# Editing a nanobody against a PqqD family protein

The target is a bacterial PqqD family protein: MRRFNQGYFQKAGYSTQKRKGMTDPVYKQNKEVIFRQEQEEAILFNPDNSDIVFINSTGCFIWDLCNGKNSQKDIIDTMLNEFDTTKDKAEEDLSKFLSDLESRKFVEKVQ

The starting nanobody, numbered sequentially along its chain: DVQLQASGGGSVQAGGSLRLSCVASQNISRFFAMGWYRQVPGSQRERVALILDDFTKYAGSVEGRFTISRDNAKNSIYLQMNNLKPEDSAVYYCRAQYRNSYWGQGTQVTVSS

Modelled complex:
């Protein structure tokens, strides 16, 4: 079981919002994003806006699951099976991570 | 800390050419992406060219006229600007990106009709 790494960015930049009447959105990687694995972290670069983020191994795990088929619930279930974490922690951290990636156009919602 | 020095700006008539240079104080192979941006007073800085490894991308307004290139041995990137138009007049800045973003001081390009 992998150790849960708190936070998903090497350089923090996110907002928190509570959701009411929450849907269970599905996210997929923006196909234009350039991914580069660099040892224990990876780089996401959006060539449309020149935005760059560094993500740790937990972030990479989540990034691989943003395939247009997994809802946030599906990702949380997978995280609880693979990492030593709690449901509440995983839900909060995942929501912040996906919201930040979406706002920076690294992922997009599937209708 | 990283310092970028842009040069090569100047005045030219429409249809002319200029070549901008940006020299880094450190090995540019450390950066993930580099690029050229331009700004006119009162507007936001806009990217005109991007390079990372062999991938390049251009703003539509300059595609086919501008060429970005990279020379790791000279710690430099360049912007070859051909068939210049008055709309290309701006202060041009180079940028280097990795964990941090670094900007050069601007170099003025002025294209007269």
């Amino acid at each position: 079981m992998r150790r849960f790494n708190q936070g998903y960015f090497q350089k923090a930049g996110y907002s928190t919002q509570k959701r009411k009447g929450m849907t269970d959105p599905v996210y997929k990687q923006n196909k234009e994003v350039i991914f580069r694995q660099e040892q224990e972290e990876a780089i996401l670069f959006n060539p449309d806006n020149s935005d760059i983020v560094f993500i740790n191994s937990t972030g990479c795990f989540i990034w691989d699951l943003c395939n247009g088929k997994n809802s946030q619930k599906d990702i949380i279930d997978t995280m609880l099976n693979e990492f030593d974490t709690t449901k509440d922690k995983a839900e909060e951290d995942l929501s912040k991570f996906l919201s930040d990636l979406e706002s920076r156009k690294f992922v997009e919602k599937v209708q | 800390d990283v310092q970028l020095q842009a040069s090569g700006g100047g005045s030219v008539q429409a249809g002319g050419s200029l070549r901008l240079s940006c020299v880094a104080s450190q090995n540019i192979s450390r950066f993930f992406a580099m690029g050229w941006y331009r700004q006119v007073p009162g507007s936001q800085r806009e990217r005109v060219a991007l390079i990372l490894d062999d991938f390049t991308k251009y703003a539509g307004s300059v595609e086919g006229r501008f060429t970005i290139s990279r020379d790791n041995a000279k710690n430099s990137i360049y912007l070859q600007m051909n068939n210049l138009k008055p709309e290309d007049s701006a202060v041009y800045y180079c940028r280097a990106q990795y964990r941090n973003s670094y900007w050069g001081q601007g170099t003025q390009v002025t294209v007269s009709s």

All structures and binding changes here are computed, with a model's assessment of each variant's interface standing in for measurement.

## The CDR1 and CDR3 loops

Round 1. Binder Phe32 rests against target Arg36, Ile43, Phe45 and Ile52, while binder Gln97 hydrogen-bonds to the backbone of target Ser50. What happens with F32W and Q97V together?

Result: A large predicted loss, with no reliable pose. Tryptophan may be too bulky, and valine lacks a hydrogen-bonding side chain, but their effects cannot be separated.

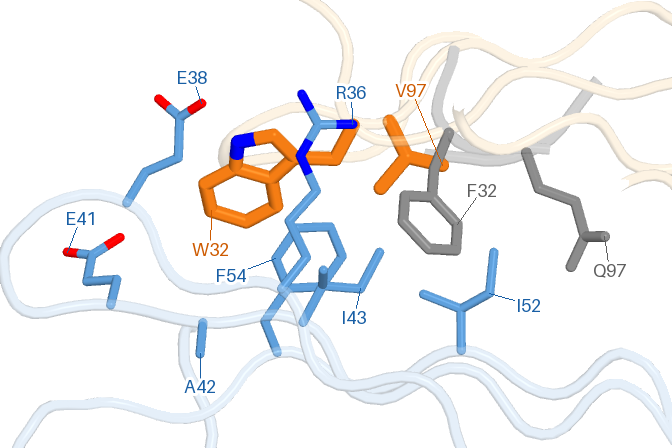
F32W and Q97V near target Arg36, Ile43 and Ile52, with old side chains gray, new ones orange and target residues blue. Dashes in these pictures mark polar contacts in a single prediction; a bond that most other predictions lack is treated as absent in the text.

Round 2. The starting design is still the parent, the best so far. What does Q97R alone do at the link to target Ser50?

Result: The predicted loss is again large and the placement uncertain. This spot may suit glutamine's neutral amide better than a long, charged side chain.

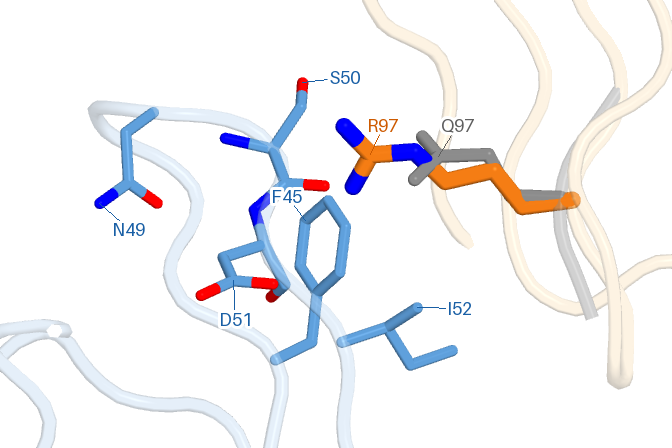
Q97R laid onto the parent's pose, near target Phe45, Ser50 and Ile52.

Round 3. Binder Ser101, in CDR3, has no consistent contact with the target. How does S101D fare?

Result: It brings a predicted gain and joins the parent. Asp101 makes no consistent contact either, so the contacts leave this unexplained.

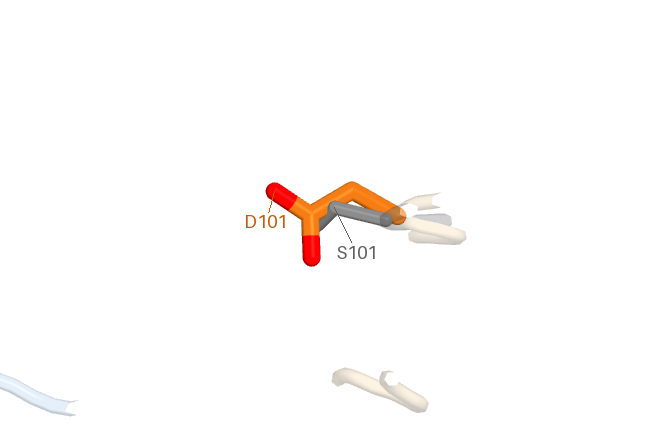
S101D, with no target residue near enough to show.

Round 4. F32K puts a charge where the binder's ring meets target Arg36, Ile43, Phe45 and Ile52. What follows?

Result: A large loss is predicted. Lys32 touches target Ile43 and forms a salt bridge with Glu38, but leaves the ring's other partners. The new charge pair apparently cannot replace that largely hydrophobic packing.

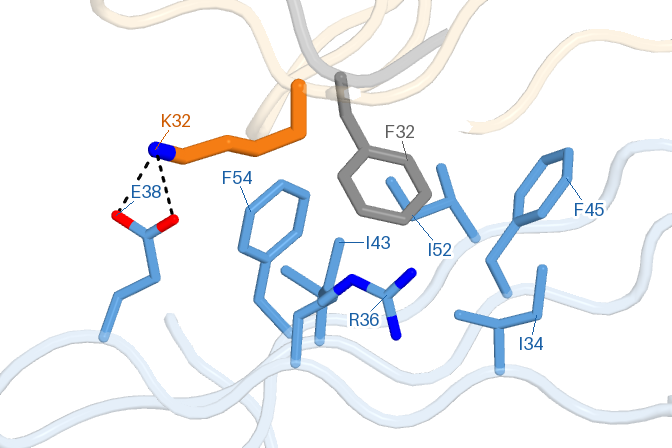
F32K among target Arg36, Glu38, Ile43, Phe45 and Ile52.

Round 5. Binder Tyr98 hydrogen-bonds to target Glu38 and lies against Ile43 and Phe54. What is the effect of Y98E?

Result: The model predicts a large loss and settles on no pose. Glutamate probably covers the hydrophobic residues poorly and may repel target Glu38.

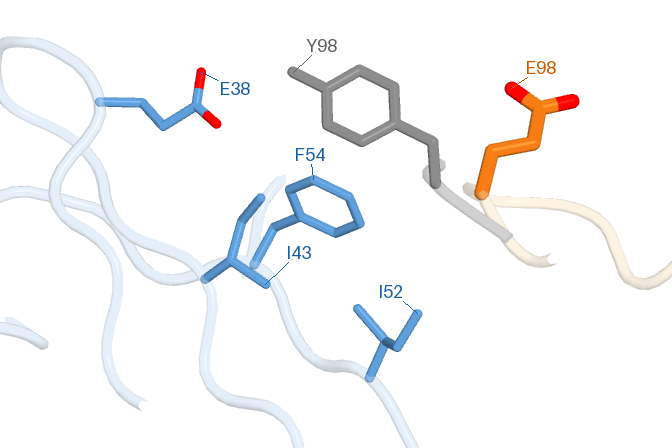
Y98E beside target Glu38, Ile43 and Phe54.

## Around the target's Phe45

Round 6. Binder Leu50, in CDR2, contacts target Phe45 and Pro47. How does L50N do alongside Y98V, at the tyrosine touching target Glu38, Ile43 and Phe54?

Result: The pair gives a large predicted loss, without a dependable pose. Asparagine makes a hydrophobic contact polar and valine removes both ring and hydroxyl; either could be responsible.

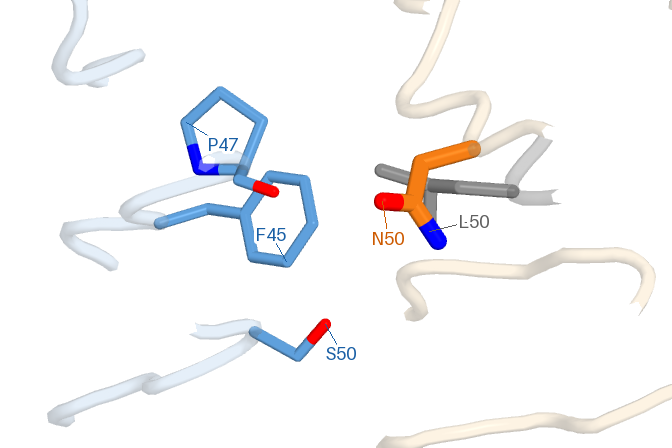
L50N near target Phe45, Pro47 and Ser50.

Round 7. Binder Ala33 presents a methyl group to target Phe45. What does A33V change?

Result: A predicted gain, so Val33 is carried forward. It reaches target Ile52 as well as Phe45, perhaps filling spare room. The pose also shifts: binder Phe32 leaves target Arg36, Ile43 and Phe45, while binder Arg30 engages Gln37 and Glu38 on the target. This rearrangement may contribute.

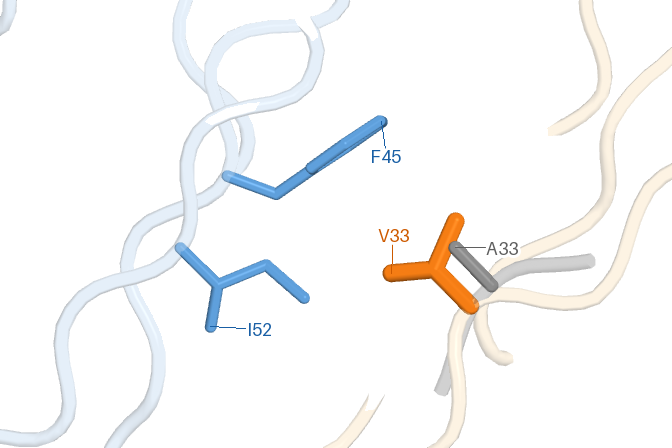
A33V beside target Phe45 and Ile52.

Round 8. With binder Val33 now against target Phe45 and Ile52, what comes of V33Y?

Result: This edit causes a large predicted loss and leaves the pose unresolved. A site that accommodates alanine and valine probably lacks room for tyrosine.

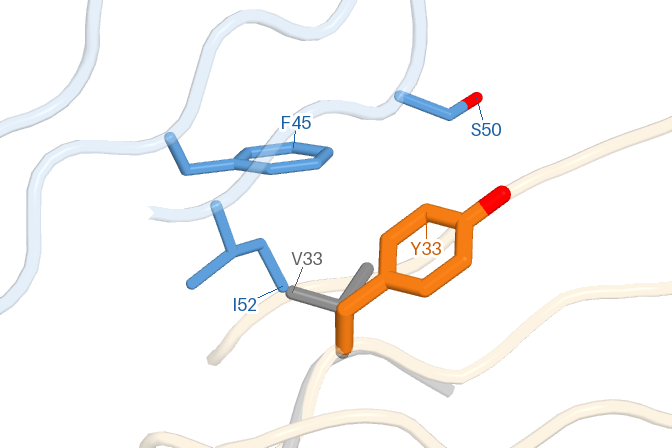
V33Y near target Phe45, Ser50 and Ile52.

## The Arg36 region and neighbouring contacts

Round 9. In the parent, binder Phe31 spreads across target Arg36, Gln37, Glu38, Glu41, Ala42, Ile43 and Phe54. How does F31N compare?

Result: It is a large predicted loss. Asn31 hydrogen-bonds to target Arg36 and Glu38 but packs only against Ile43. Despite its charged neighbours, the position seems to need nonpolar surface.

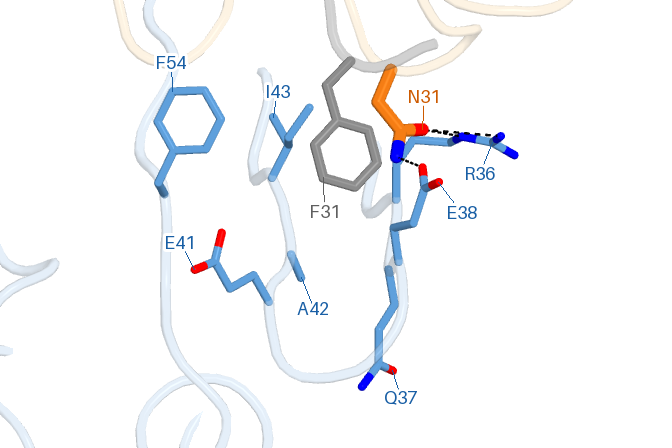
F31N among target Arg36, Glu38, Ile43 and Phe54.

Round 10. Binder Asp53, in CDR2, lies against target Arg36 and forms a salt bridge with it. What happens when D53R reverses the charge?

Result: Predicted binding suffers a large loss. Arg53 pairs with target Glu38 but sits near the like-charged Arg36, and binder Arg30 loses its bonds to target Gln37 and Glu38. Repulsion and competition for the glutamate are plausible causes.

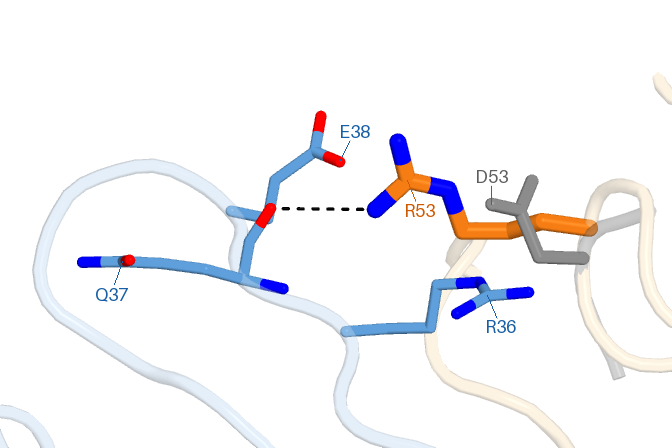
D53R near target Arg36, Gln37 and Glu38.

Round 11. Binder Leu50 touches target Phe45, and binder Leu52 touches target Ile34 and Phe45. What do L50F and L52A do together?

Result: They produce a large predicted loss. Phe50 reaches target Ile34, Phe45 and Pro47, while Ala52 keeps only Ile34. The pose moves and binder Arg30 loses its bonds, so redistributing bulk here may unsettle contacts elsewhere.

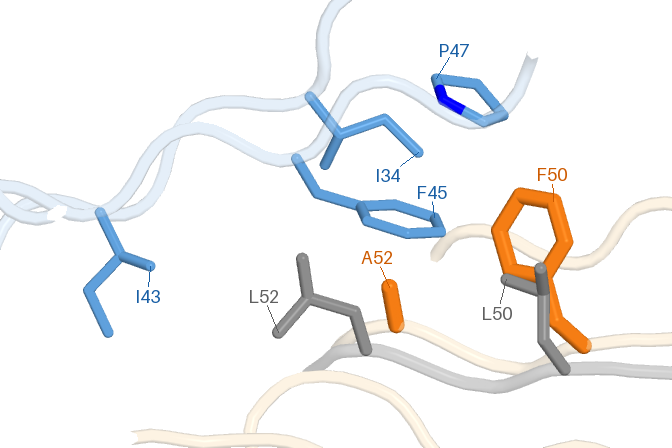
L50F and L52A near target Ile34, Phe45 and Pro47.

Round 12. Binder Arg95, at the base of CDR3, only grazes target Ser50. What about R95Y?

Result: A loss is predicted. Tyr95 finds no lasting partner, while binder Arg30 loses its salt bridge to target Glu38 and binder Val33 parts from target Ile52. The effect may be indirect, through loop positioning.

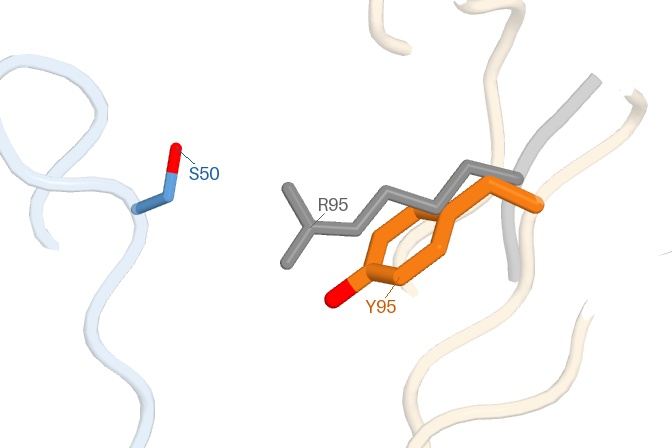
R95Y near target Ser50.

Round 13. D53Y replaces the binder aspartate paired with target Arg36 by a neutral ring. How does it fare?

Result: It yields a predicted loss. Tyr53 lies against target Arg36 and Glu38 and hydrogen-bonds to the latter, but the salt bridge is gone. Together with D53R, this suggests that negative charge suits the position, with neutrality costing less than reversal.

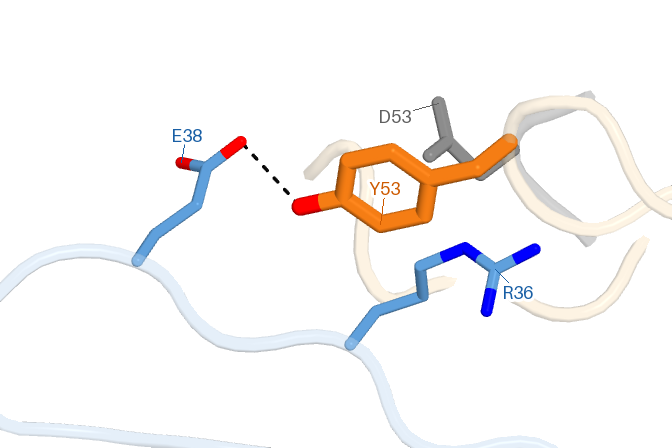
D53Y beside target Arg36 and Glu38.

## The Gln37–Glu41 stretch and the interface edges

Round 14. Binder Arg30 hydrogen-bonds to the backbone of target Gln37 and pairs with Glu38, though it sits near the positive Arg36. What does R30I do?

Result: The predicted loss is large. Ile30 has no stable target contact, and binder Phe31 leaves target Arg36. Arginine's polar bonds apparently outweigh the nearby like charge.

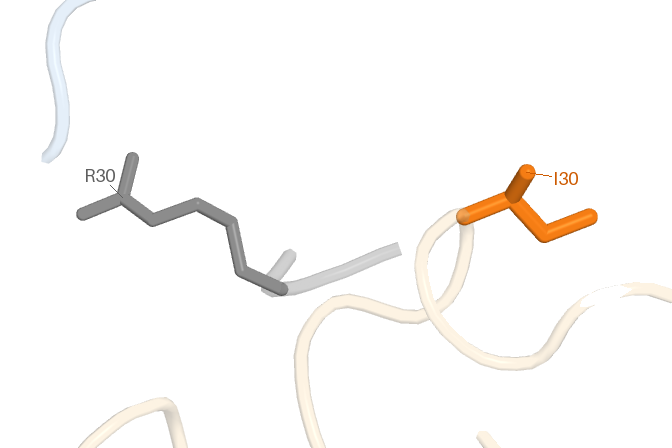
R30I with the parent laid onto the new pose and no target residue close enough to draw.

Round 15. Binder Arg99 forms a salt bridge with target Glu41 and touches Phe54. What happens when R99W accompanies R30Y, at the arginine bonded to target Gln37 and Glu38?

Result: Together they give a large predicted loss. Tyr30 contacts and hydrogen-bonds to target Glu38 but misses the Gln37 backbone. Trp99 lies against target Gln10, Lys11 and Phe54 with no bond to Glu41. Either lost polar link could matter.

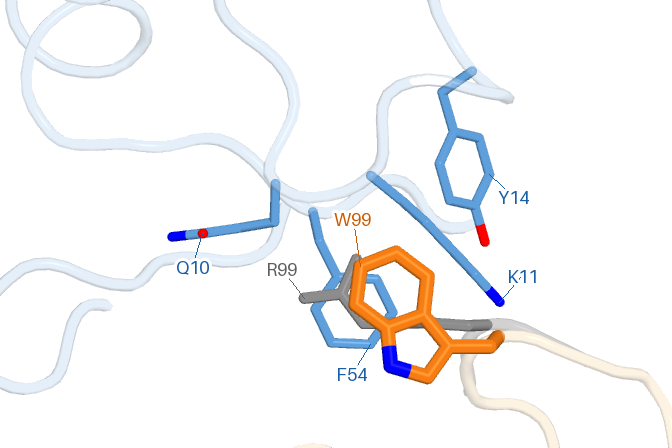
R99W near target Gln10, Lys11 and Phe54, with the parent laid onto the new pose.

Round 16. Binder Phe31 covers the patch that includes target Arg36, Glu41 and Phe54, and binder Phe55 touches target Ile34 and Pro47. How do F31Y and F55E fare?

Result: The outcome is a predicted loss. Tyr31 hydrogen-bonds to the target's Gln37 backbone but leaves Glu41, Ala42 and Phe54. Glu55 gains a salt bridge to target Arg36 and gives up Pro47. Binder Arg30 also loses its bonds, so the added polar contacts seem insufficient compensation.

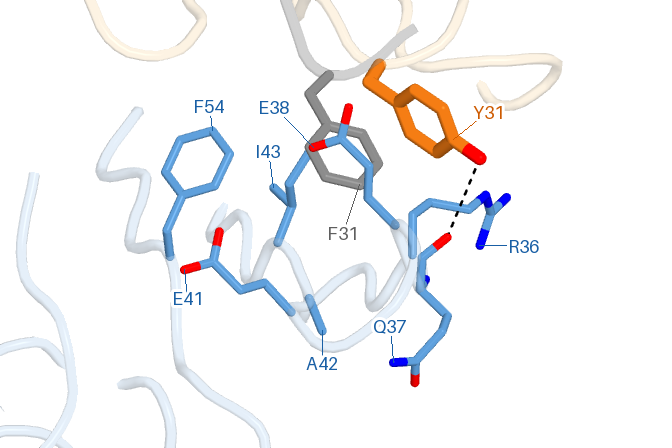
F31Y among target Arg36, Gln37, Glu38 and Ile43.

Round 17. Beside binder Phe55, which rests on target Ile34 and Pro47, binder Lys57 brushes target Pro47 and Asp48. What follows from F55V with K57S?

Result: A large loss, by prediction. Val55 touches target Ile34, Phe45 and Pro47, and Ser57 hydrogen-bonds to target Ser50 and the Pro47 backbone. Yet binder Arg30 lets go of target Gln37 and Glu38. Smaller side chains may draw CDR2 inward at CDR1's expense.

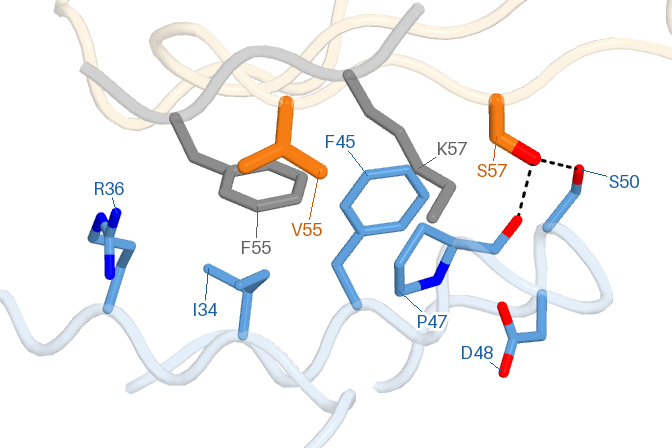
F55V and K57S near target Ile34, Phe45, Pro47 and Ser50.

Round 18. What is the effect of R30L, at the binder arginine linked to target Gln37 and Glu38?

Result: The model predicts a large loss. Leu30 makes no lasting contact, and binder Phe31 slips off target Gln37, Ala42 and Phe54. As with isoleucine, a hydrocarbon side chain seems unable to hold this polar edge.

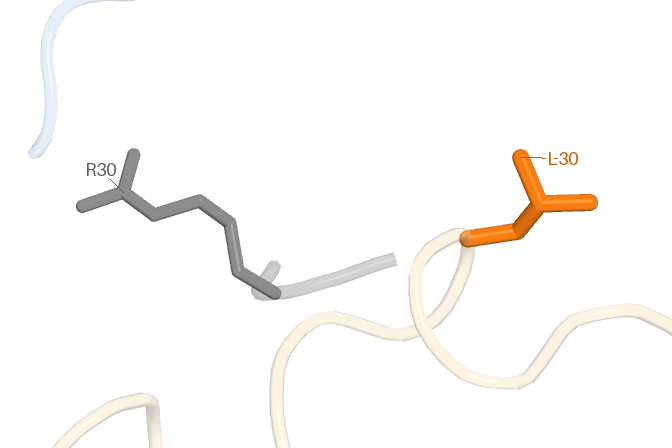
R30L with the parent laid onto the new pose and no target residue within drawing range.

Round 19. Binder Phe31 spans the patch from target Arg36 to Phe54, while binder Arg99 pairs with target Glu41 and touches Phe54. How do F31L and R99H do?

Result: The pair gives a predicted gain, and both edits are kept. Leu31 contacts target Arg36, Gln37, Glu38, Glu41 and Phe54. His99 hydrogen-bonds to target Glu41 and rests against Lys11 and Phe54. Binder Tyr98 also bonds to target Glu41, though binder Arg30 loses its salt bridge. Preserving nonpolar character at 31 and a polar link at 99 may help, but neither edit can be credited alone.

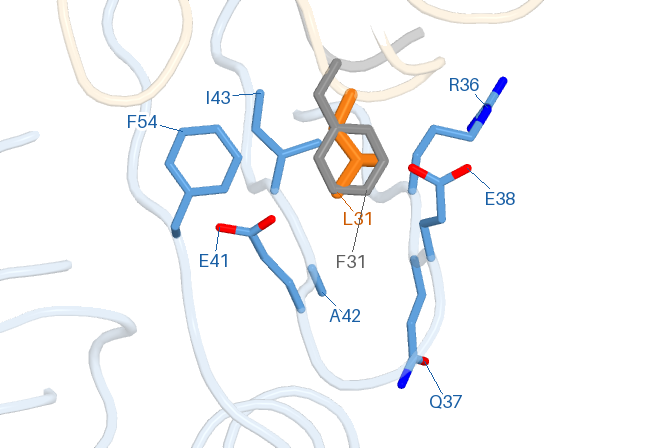
F31L among target Arg36, Gln37, Glu38, Glu41 and Phe54.

## What this target wants from a binder

The best design carries F31L, A33V, R99H and S101D. Its interface is confidently modelled, with a large predicted gain over the start.

Its sequence is: DVQLQASGGGSVQAGGSLRLSCVASQNISRLFVMGWYRQVPGSQRERVALILDDFTKYAGSVEGRFTISRDNAKNSIYLQMNNLKPEDSAVYYCRAQYHNDYWGQGTQVTVSS

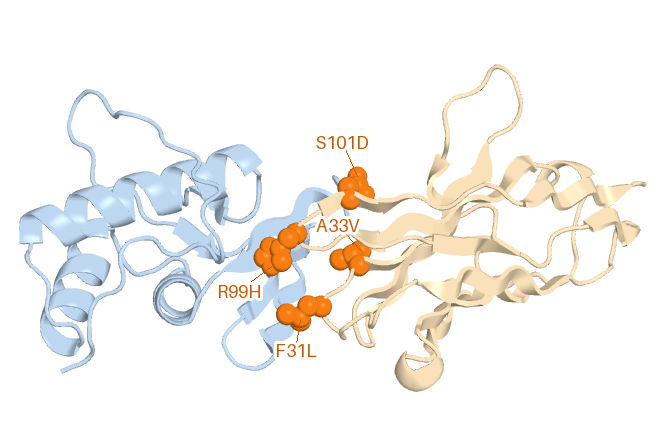
The whole final complex, with the target pale blue, the binder pale orange and side chains that differ from the start as orange spheres.

The predictions favor closely fitting hydrophobic side chains. Binder Val33, Leu50 and Leu52 gather on target Phe45, and binder Phe55 covers target Ile34 and Pro47. Binder position 31 does best with leucine or phenylalanine against the target's Arg36–Glu41 stretch and Phe54. Binder Tyr98 supplies a ring for target Phe54 and a hydrogen bond to Glu41.

Around this packing, they favor specific polar partners: arginine at binder position 30 for the target's Gln37 backbone, aspartate at 53 for target Arg36, and glutamine at 97 for the target's Ser50 backbone. Histidine at 99 bonds to target Glu41, though it is tested only alongside Leu31. Binder Arg47, Asp54 and Lys57 add links to target Ser50, Arg36 and Asp48, respectively. Binder Asp101 is favored for reasons the contacts do not reveal.

The predictions argue against tyrosine at binder positions 33, 53 and 95, hydrocarbon side chains at 30, asparagine at 31, glutamate at 98, and positive charge at 32, 53 or 97. New local contacts often accompany predicted losses, so an edit is best judged by what happens across the whole interface.